# Tuning a minibinder for an amidohydrolase-related domain-containing protein

The target is an amidohydrolase-related domain-containing protein.

Target sequence: MVQSYDLPIIFHTGTSIFKGSRVKYGDPLFLDDVAEDFPRLKIIVEHGGRPFWYDRAAWLITRHRNVYIGIAGIPASKLLASFPNLERYPDRFIFGSDWPGVPGIKPLVEKILSLPLAKEVKEMILWKNASEILQL

Starting binder: HDDDEEFAEQLAKAIVTDMAEFASETKVYVAKAPGKDSLEEALEVLDDFEKDLKKIIDENREKNPELFAKAQDQLSVLARQARELLRAKLKKH

All structures and binding effects here are computed predictions, not experimental measurements.

## Round 1: S24D + N60I

Q: Binder S24, in helix 1, grazes target P8 and L134, while binder N60, in helix 2, hydrogen-bonds to target K106. What do aspartate and isoleucine do in their places?

A: The pair is predicted to be harmless but no gain, so the start remains the working design. D24 sits against P8 and L134, and I60 loses the hydrogen bond, which may be dispensable.

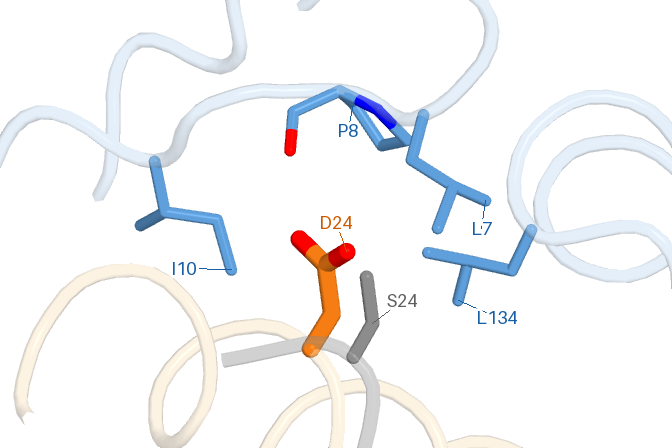
S24D (old side chain gray, new orange) with target L7, P8, I10 and L134 (blue). Throughout, dashed lines are the polar contacts of just the one model drawn; the text follows the consensus of the predictions, so the two can differ.

## Round 2: Q10R + Y29F

Q: In helix 1, binder Q10 touches target L113 and L126 and hydrogen-bonds to W127; binder Y29 has no steady contact. How do arginine and phenylalanine fare?

A: The variant is far inferior by the score and is dropped. No reliable pose emerges, so a poor fit for the long, charged arginine is only a guess.

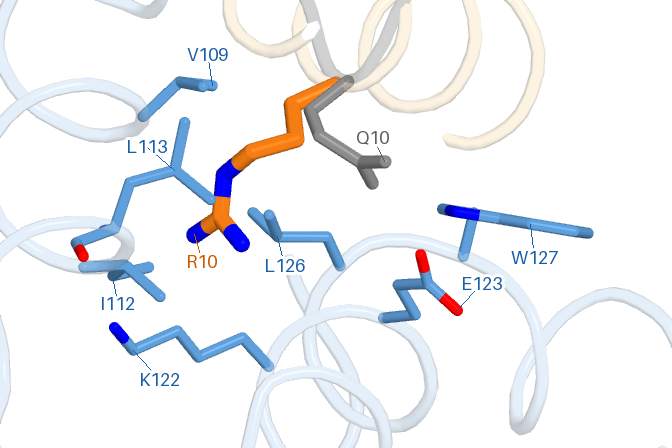
Q10R, overlaid on the working design's pose, near target L113, L126 and W127.

## Round 3: D18N + F22E + F49L

Q: Binder D18, in helix 1, hydrogen-bonds to the side chain and backbone of target loop residue S97. Binder F22 has no steady contact, and F49, in helix 2, leans on target W99. What follows these substitutions?

A: They are predicted to be very harmful and are discarded. L49 still meets W99, but N18 loses the backbone bond. Asparagine trades an acceptor oxygen for a donor, which may suit this loop less well.

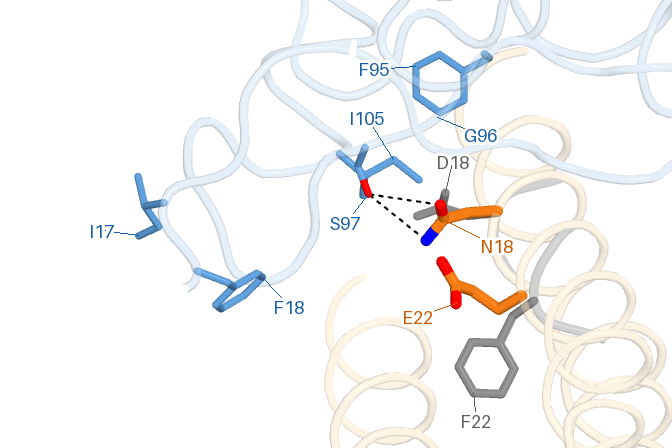
D18N and F22E with target F18, F95, S97 and I105.

## Round 4: F7D + K27F

Q: In helix 1, binder F7 covers target K106, V109 and E110, and binder K27 touches target L7. What happens when one position loses a ring and the other gains one?

A: The exchange is predicted to be harmless, and the working design stands. D7 shifts to target L113, while F27 keeps L7. Binder L11 picks up target V109, perhaps compensating.

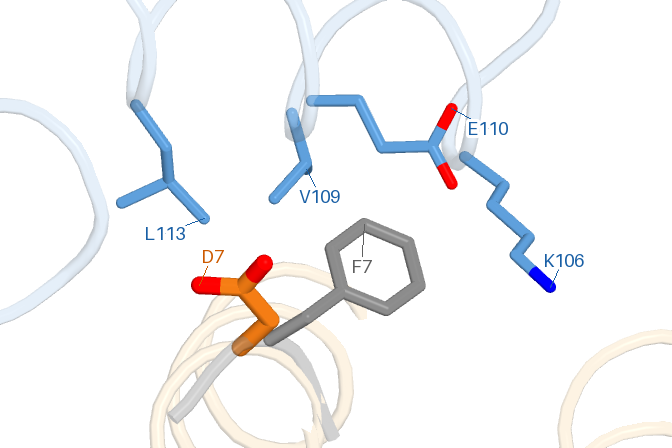
F7D with target K106, V109, E110 and L113.

## Round 5: L11M + E21A

Q: Binder L11 rests on target K106, and binder E21, also in helix 1, skims target F95, G96 and L134. What do methionine and alanine bring?

A: The result is inferior by the score and is not kept. M11 adds target I105 and V109, but A21 makes little contact and binder N60 loses its bond to K106. Those shortfalls may outweigh the gain.

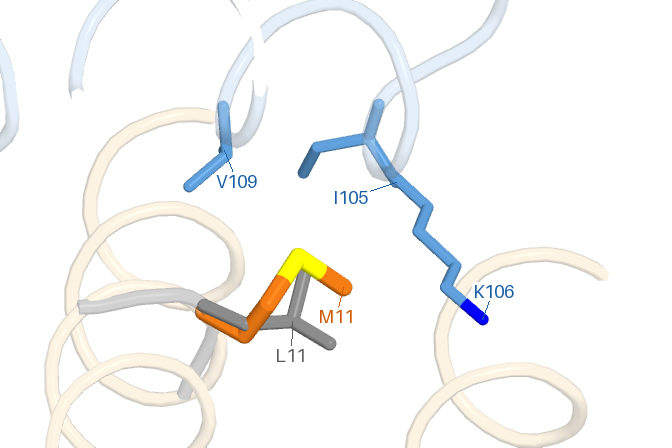
L11M with target I105, K106 and V109.

## Round 6: A14V + E41D + D52A

Q: Binder A14, in helix 1, lies against target F95. In helix 2, E41 has no steady contact and D52 hydrogen-bonds to target W99. How does this trio do?

A: It is predicted to be very harmful and is set aside. Without a trustworthy pose, crowding by valine and loss of the W99 bond are only possibilities.

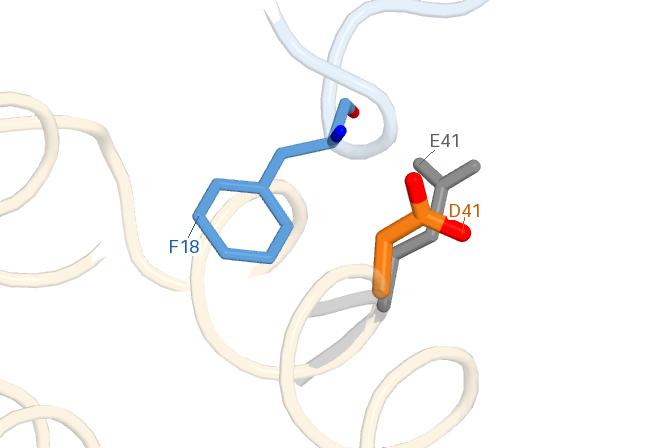
E41D, overlaid on the working design's pose, near target F18.

## Round 7: F7E + Q10L + A23L

Q: Binder F7 covers target K106, V109 and E110, Q10 bonds to target W127, and A23 makes no steady contact. What comes of glutamate and two leucines?

A: By the score this is inferior, so nothing carries forward. E7 reaches only target L113. L10 touches target L113, E123 and L126, but its side chain cannot hydrogen-bond, a plausible cost.

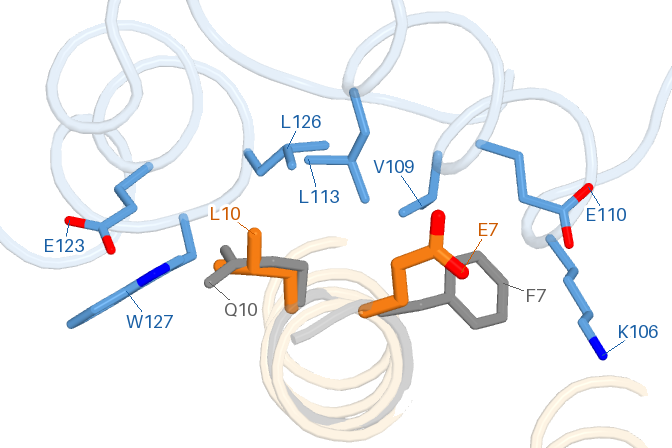
Q10L and F7E with target K106, E110, L113, E123 and W127.

## Round 8: F7V + A14G + A42V

Q: Binder F7 and A14 touch the target's K106 helix and F95, respectively; A42, in helix 2, has no steady partner. What if the first two shrink and the third grows?

A: The set is predicted to be very harmful and is dropped. V7 retains only target E110, and G14 hardly reaches F95. Glycine may both leave a gap and loosen the helix.

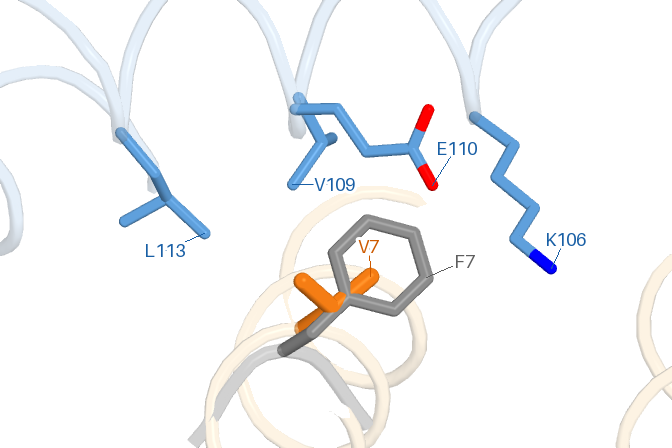
F7V with target K106, V109, E110 and L113.

## Round 9: V28F + D52E

Q: Binder V28, in helix 1, touches target strand residue I9, and D52 bonds to target W99. What do larger side chains do?

A: They are predicted to be harmless, leaving the working design unchanged. F28 adds target P8, while E52 only brushes W99, suggesting that this hydrogen bond is not essential.

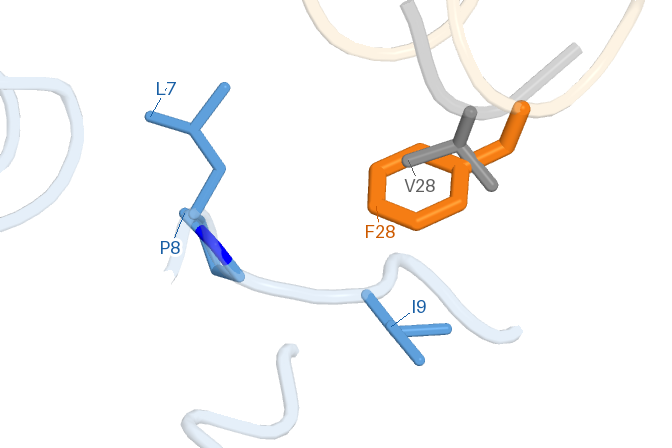
V28F with target L7, P8 and I9.

## Round 10: D18N + E25R + D48Y

Q: Binder D18 bonds to target S97, E25 touches target I10, and D48, in helix 2, touches target W99. What is the effect of replacing these acids?

A: The variant is far inferior by the score and is discarded. R25 forms a salt bridge with target E46, and Y48 moves to target V102. N18 loses the bond to the S97 side chain, again implicating position 18 without isolating it.

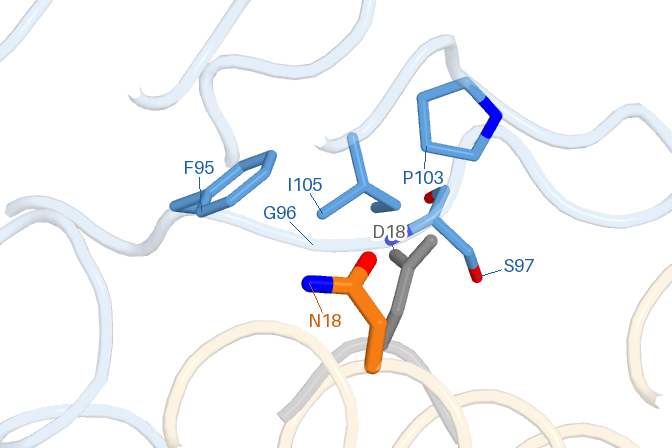
D18N with target F95, G96, S97 and I105.

## Round 11: L11N + D18T

Q: Binder L11 touches target K106, and D18 engages target S97 and I105. How do two small, neutral polar residues compare?

A: They are predicted to be very harmful and are not kept. No dependable pose is found, though threonine may be too short to reproduce aspartate's bonds.

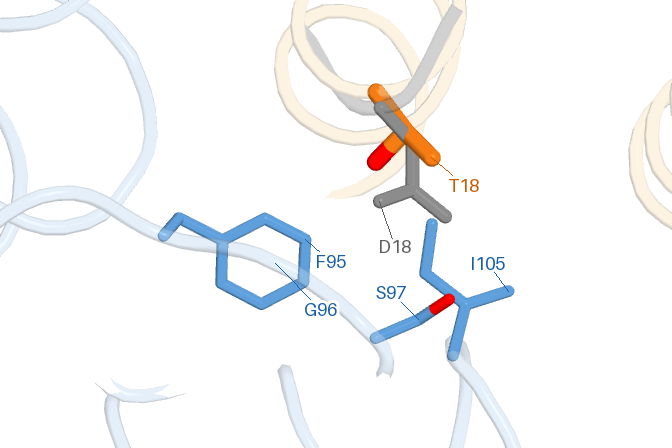
D18T, overlaid on the working design's pose, near target F95, S97 and I105.

## Round 12: V45I + F49Y + D52N

Q: Binder V45, F49 and D52 all meet target W99 from helix 2. What do close chemical relatives change?

A: The score finds them neither superior nor inferior, so the working design stays. Y49 and N52 still touch W99, without the hydrogen bond, and I45 grazes it. This patch seems to tolerate conservative substitutions.

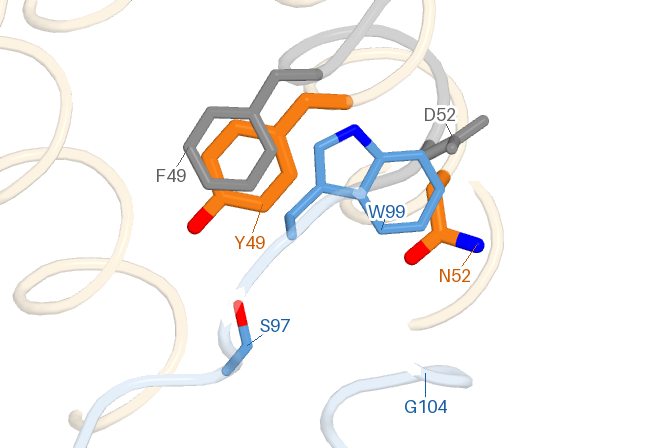
D52N and F49Y with target S97, W99 and G104.

## Round 13: T17V + E41I

Q: Binder T17, in helix 1, touches target F95 and bonds to the backbone of target L126; E41 has no steady contact. What happens when both turn hydrophobic?

A: The pair is predicted to be helpful and becomes the working design. V17 gives up the bond and nestles against target W127 and A130, where a methyl may suit better than a hydroxyl. I41 has no steady contact but could contribute indirectly.

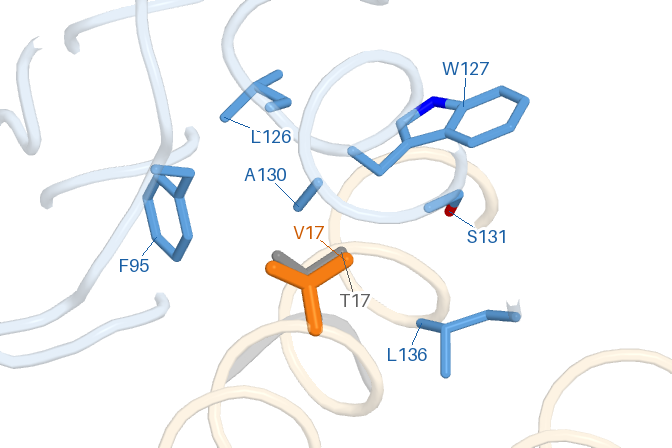
T17V with target F95, L126, W127 and A130.

## Round 14: F7E + D52F + L78F

Q: Binder F7 covers the target's K106 helix, D52 bonds to target W99, and L78, in helix 3, skims target L136. What do a glutamate and two rings do?

A: They are far inferior by the score and are dropped. F52 touches target W99 and I105, F78 meets L136, and E7 reaches only target L113. Since aspartate at position 7 was tolerated, losing that ring does not readily explain the drop.

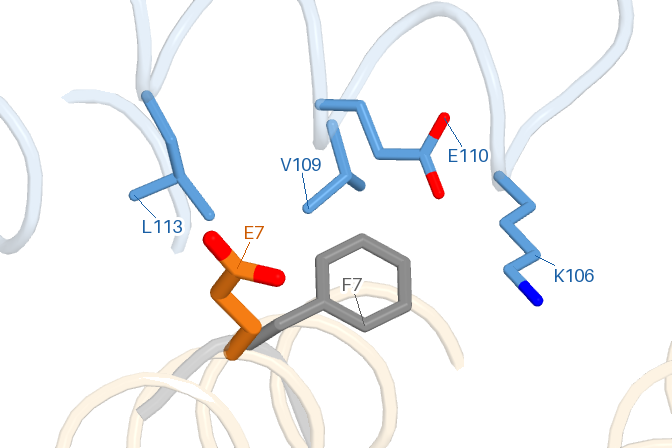
F7E with target K106, V109, E110 and L113.

## Round 15: F7Q + I15V + L78D

Q: Binder F7 and I15 lie along the target helix carrying I105 and K106, and L78 grazes target L136. How does a less hydrophobic set fare?

A: It is predicted to be very harmful and is discarded. Q7 shifts to target L113, V15 keeps I105, and D78 has no steady contact. Aspartate might disturb the binder's own packing, but the contacts leave the cause open.

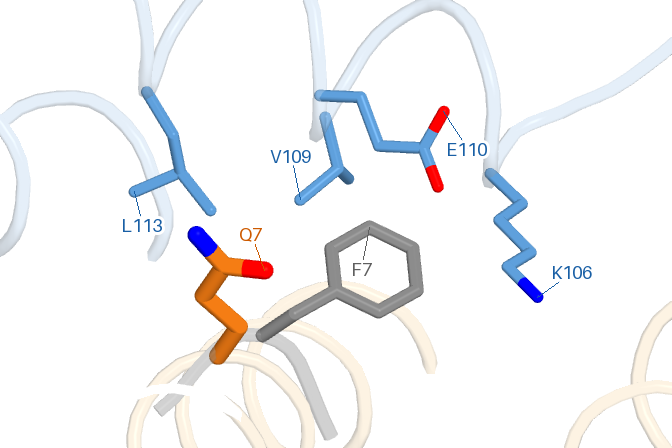
F7Q with target K106, V109, E110 and L113.

## Round 16: D18Y + F49I

Q: Binder D18 bonds to target S97, and F49 leans on target W99. What if the aromatic ring sits at position 18 instead?

A: This is far inferior by the score, and the working design stands. Y18 spreads over target F95, S97, P103 and I105 without hydrogen bonds, while I49 leaves W99 for V102. Extra packing probably cannot replace those bonds.

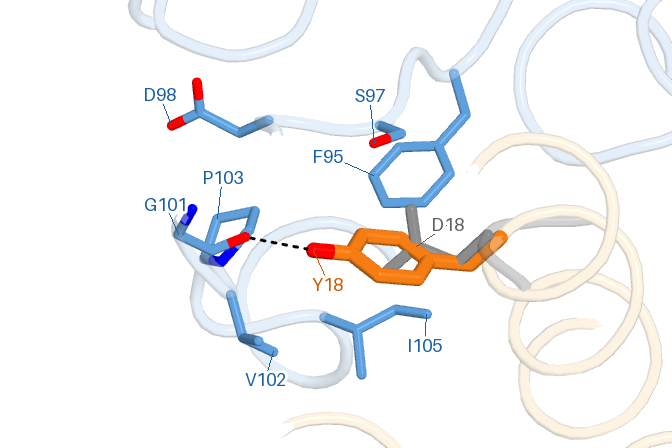
D18Y with target F95, S97, P103 and I105.

## Round 17: E21M + S24L + V28Q

Q: Along helix 1, binder E21 only skims target I94, L134 and their neighbors, S24 grazes target P8, and V28 brushes target I9. What do methionine, leucine and glutamine offer?

A: Together they are predicted to be helpful and enter the working design. M21 settles on target I44, I94 and L134, and L24 on target P8 and I10. Q28 hydrogen-bonds to the I10 backbone. Covering this hydrophobic patch and pairing with the strand likely help, though no substitution is isolated.

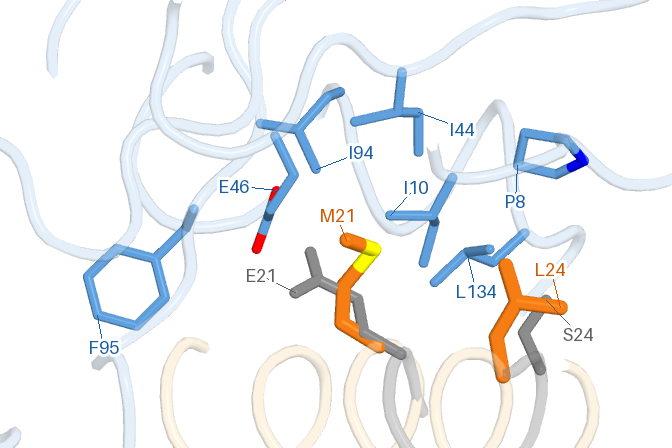
E21M and S24L with target P8, I10, I44, I94 and L134.

## Round 18: F49L + I56V

Q: In helix 2, binder F49 touches target W99 and I56 just reaches target I105. What does trimming both do?

A: It is predicted to be harmless, with no gain to carry forward. L49 keeps W99 and V56 touches I105. Leucine's tolerance here suggests that round 3 suffered from D18N or F22E.

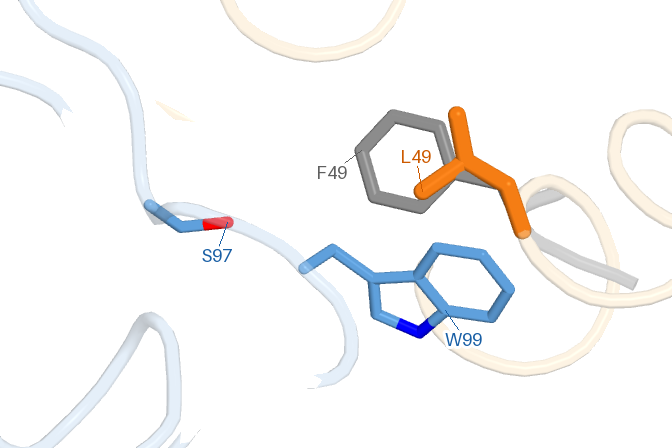
F49L with target S97 and W99.

## What the target wants

The best design comes from round 17 and carries T17V + E21M + S24L + V28Q + E41I. It is superior to the start by the score, with a confidently predicted interface.

Final binder: HDDDEEFAEQLAKAIVVDMAMFALETKQYVAKAPGKDSLEIALEVLDDFEKDLKKIIDENREKNPELFAKAQDQLSVLARQARELLRAKLKKH

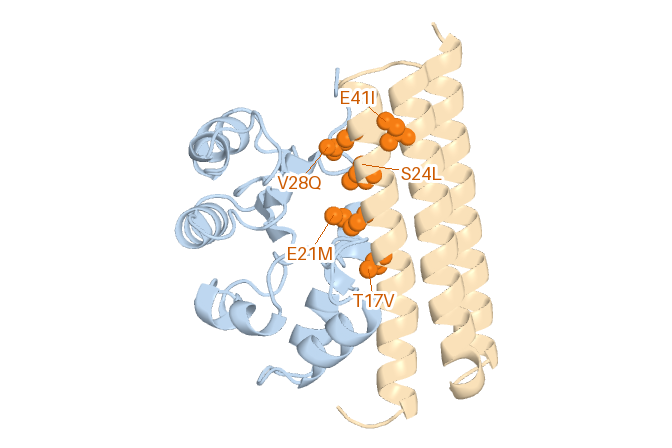
The final complex, target pale blue and binder pale orange, with substituted side chains as orange spheres.

The predictions favor an interface carried mainly by binder helix 1. Hydrophobic V17, M21 and L24 cover the target's nonpolar surface from W127 and F95 to I44 and P8. Polar groups suit places with a partner: binder D18 with target S97, Q10 with target E123 and W127, and Q28 with the target I10 backbone. Binder A14 fits against target F95, and F7 and I15 line the target's I105 helix. Helix 2 meets target W99, accepting phenylalanine, tyrosine or leucine at position 49 and aspartate, glutamate or asparagine at 52.

The predictions argue most against replacing binder D18, and also against changing Q10, L11, A14 or L78. Every variant at those positions scores lower, although each includes other substitutions. Extra contacts alone do not ensure a better predicted binder.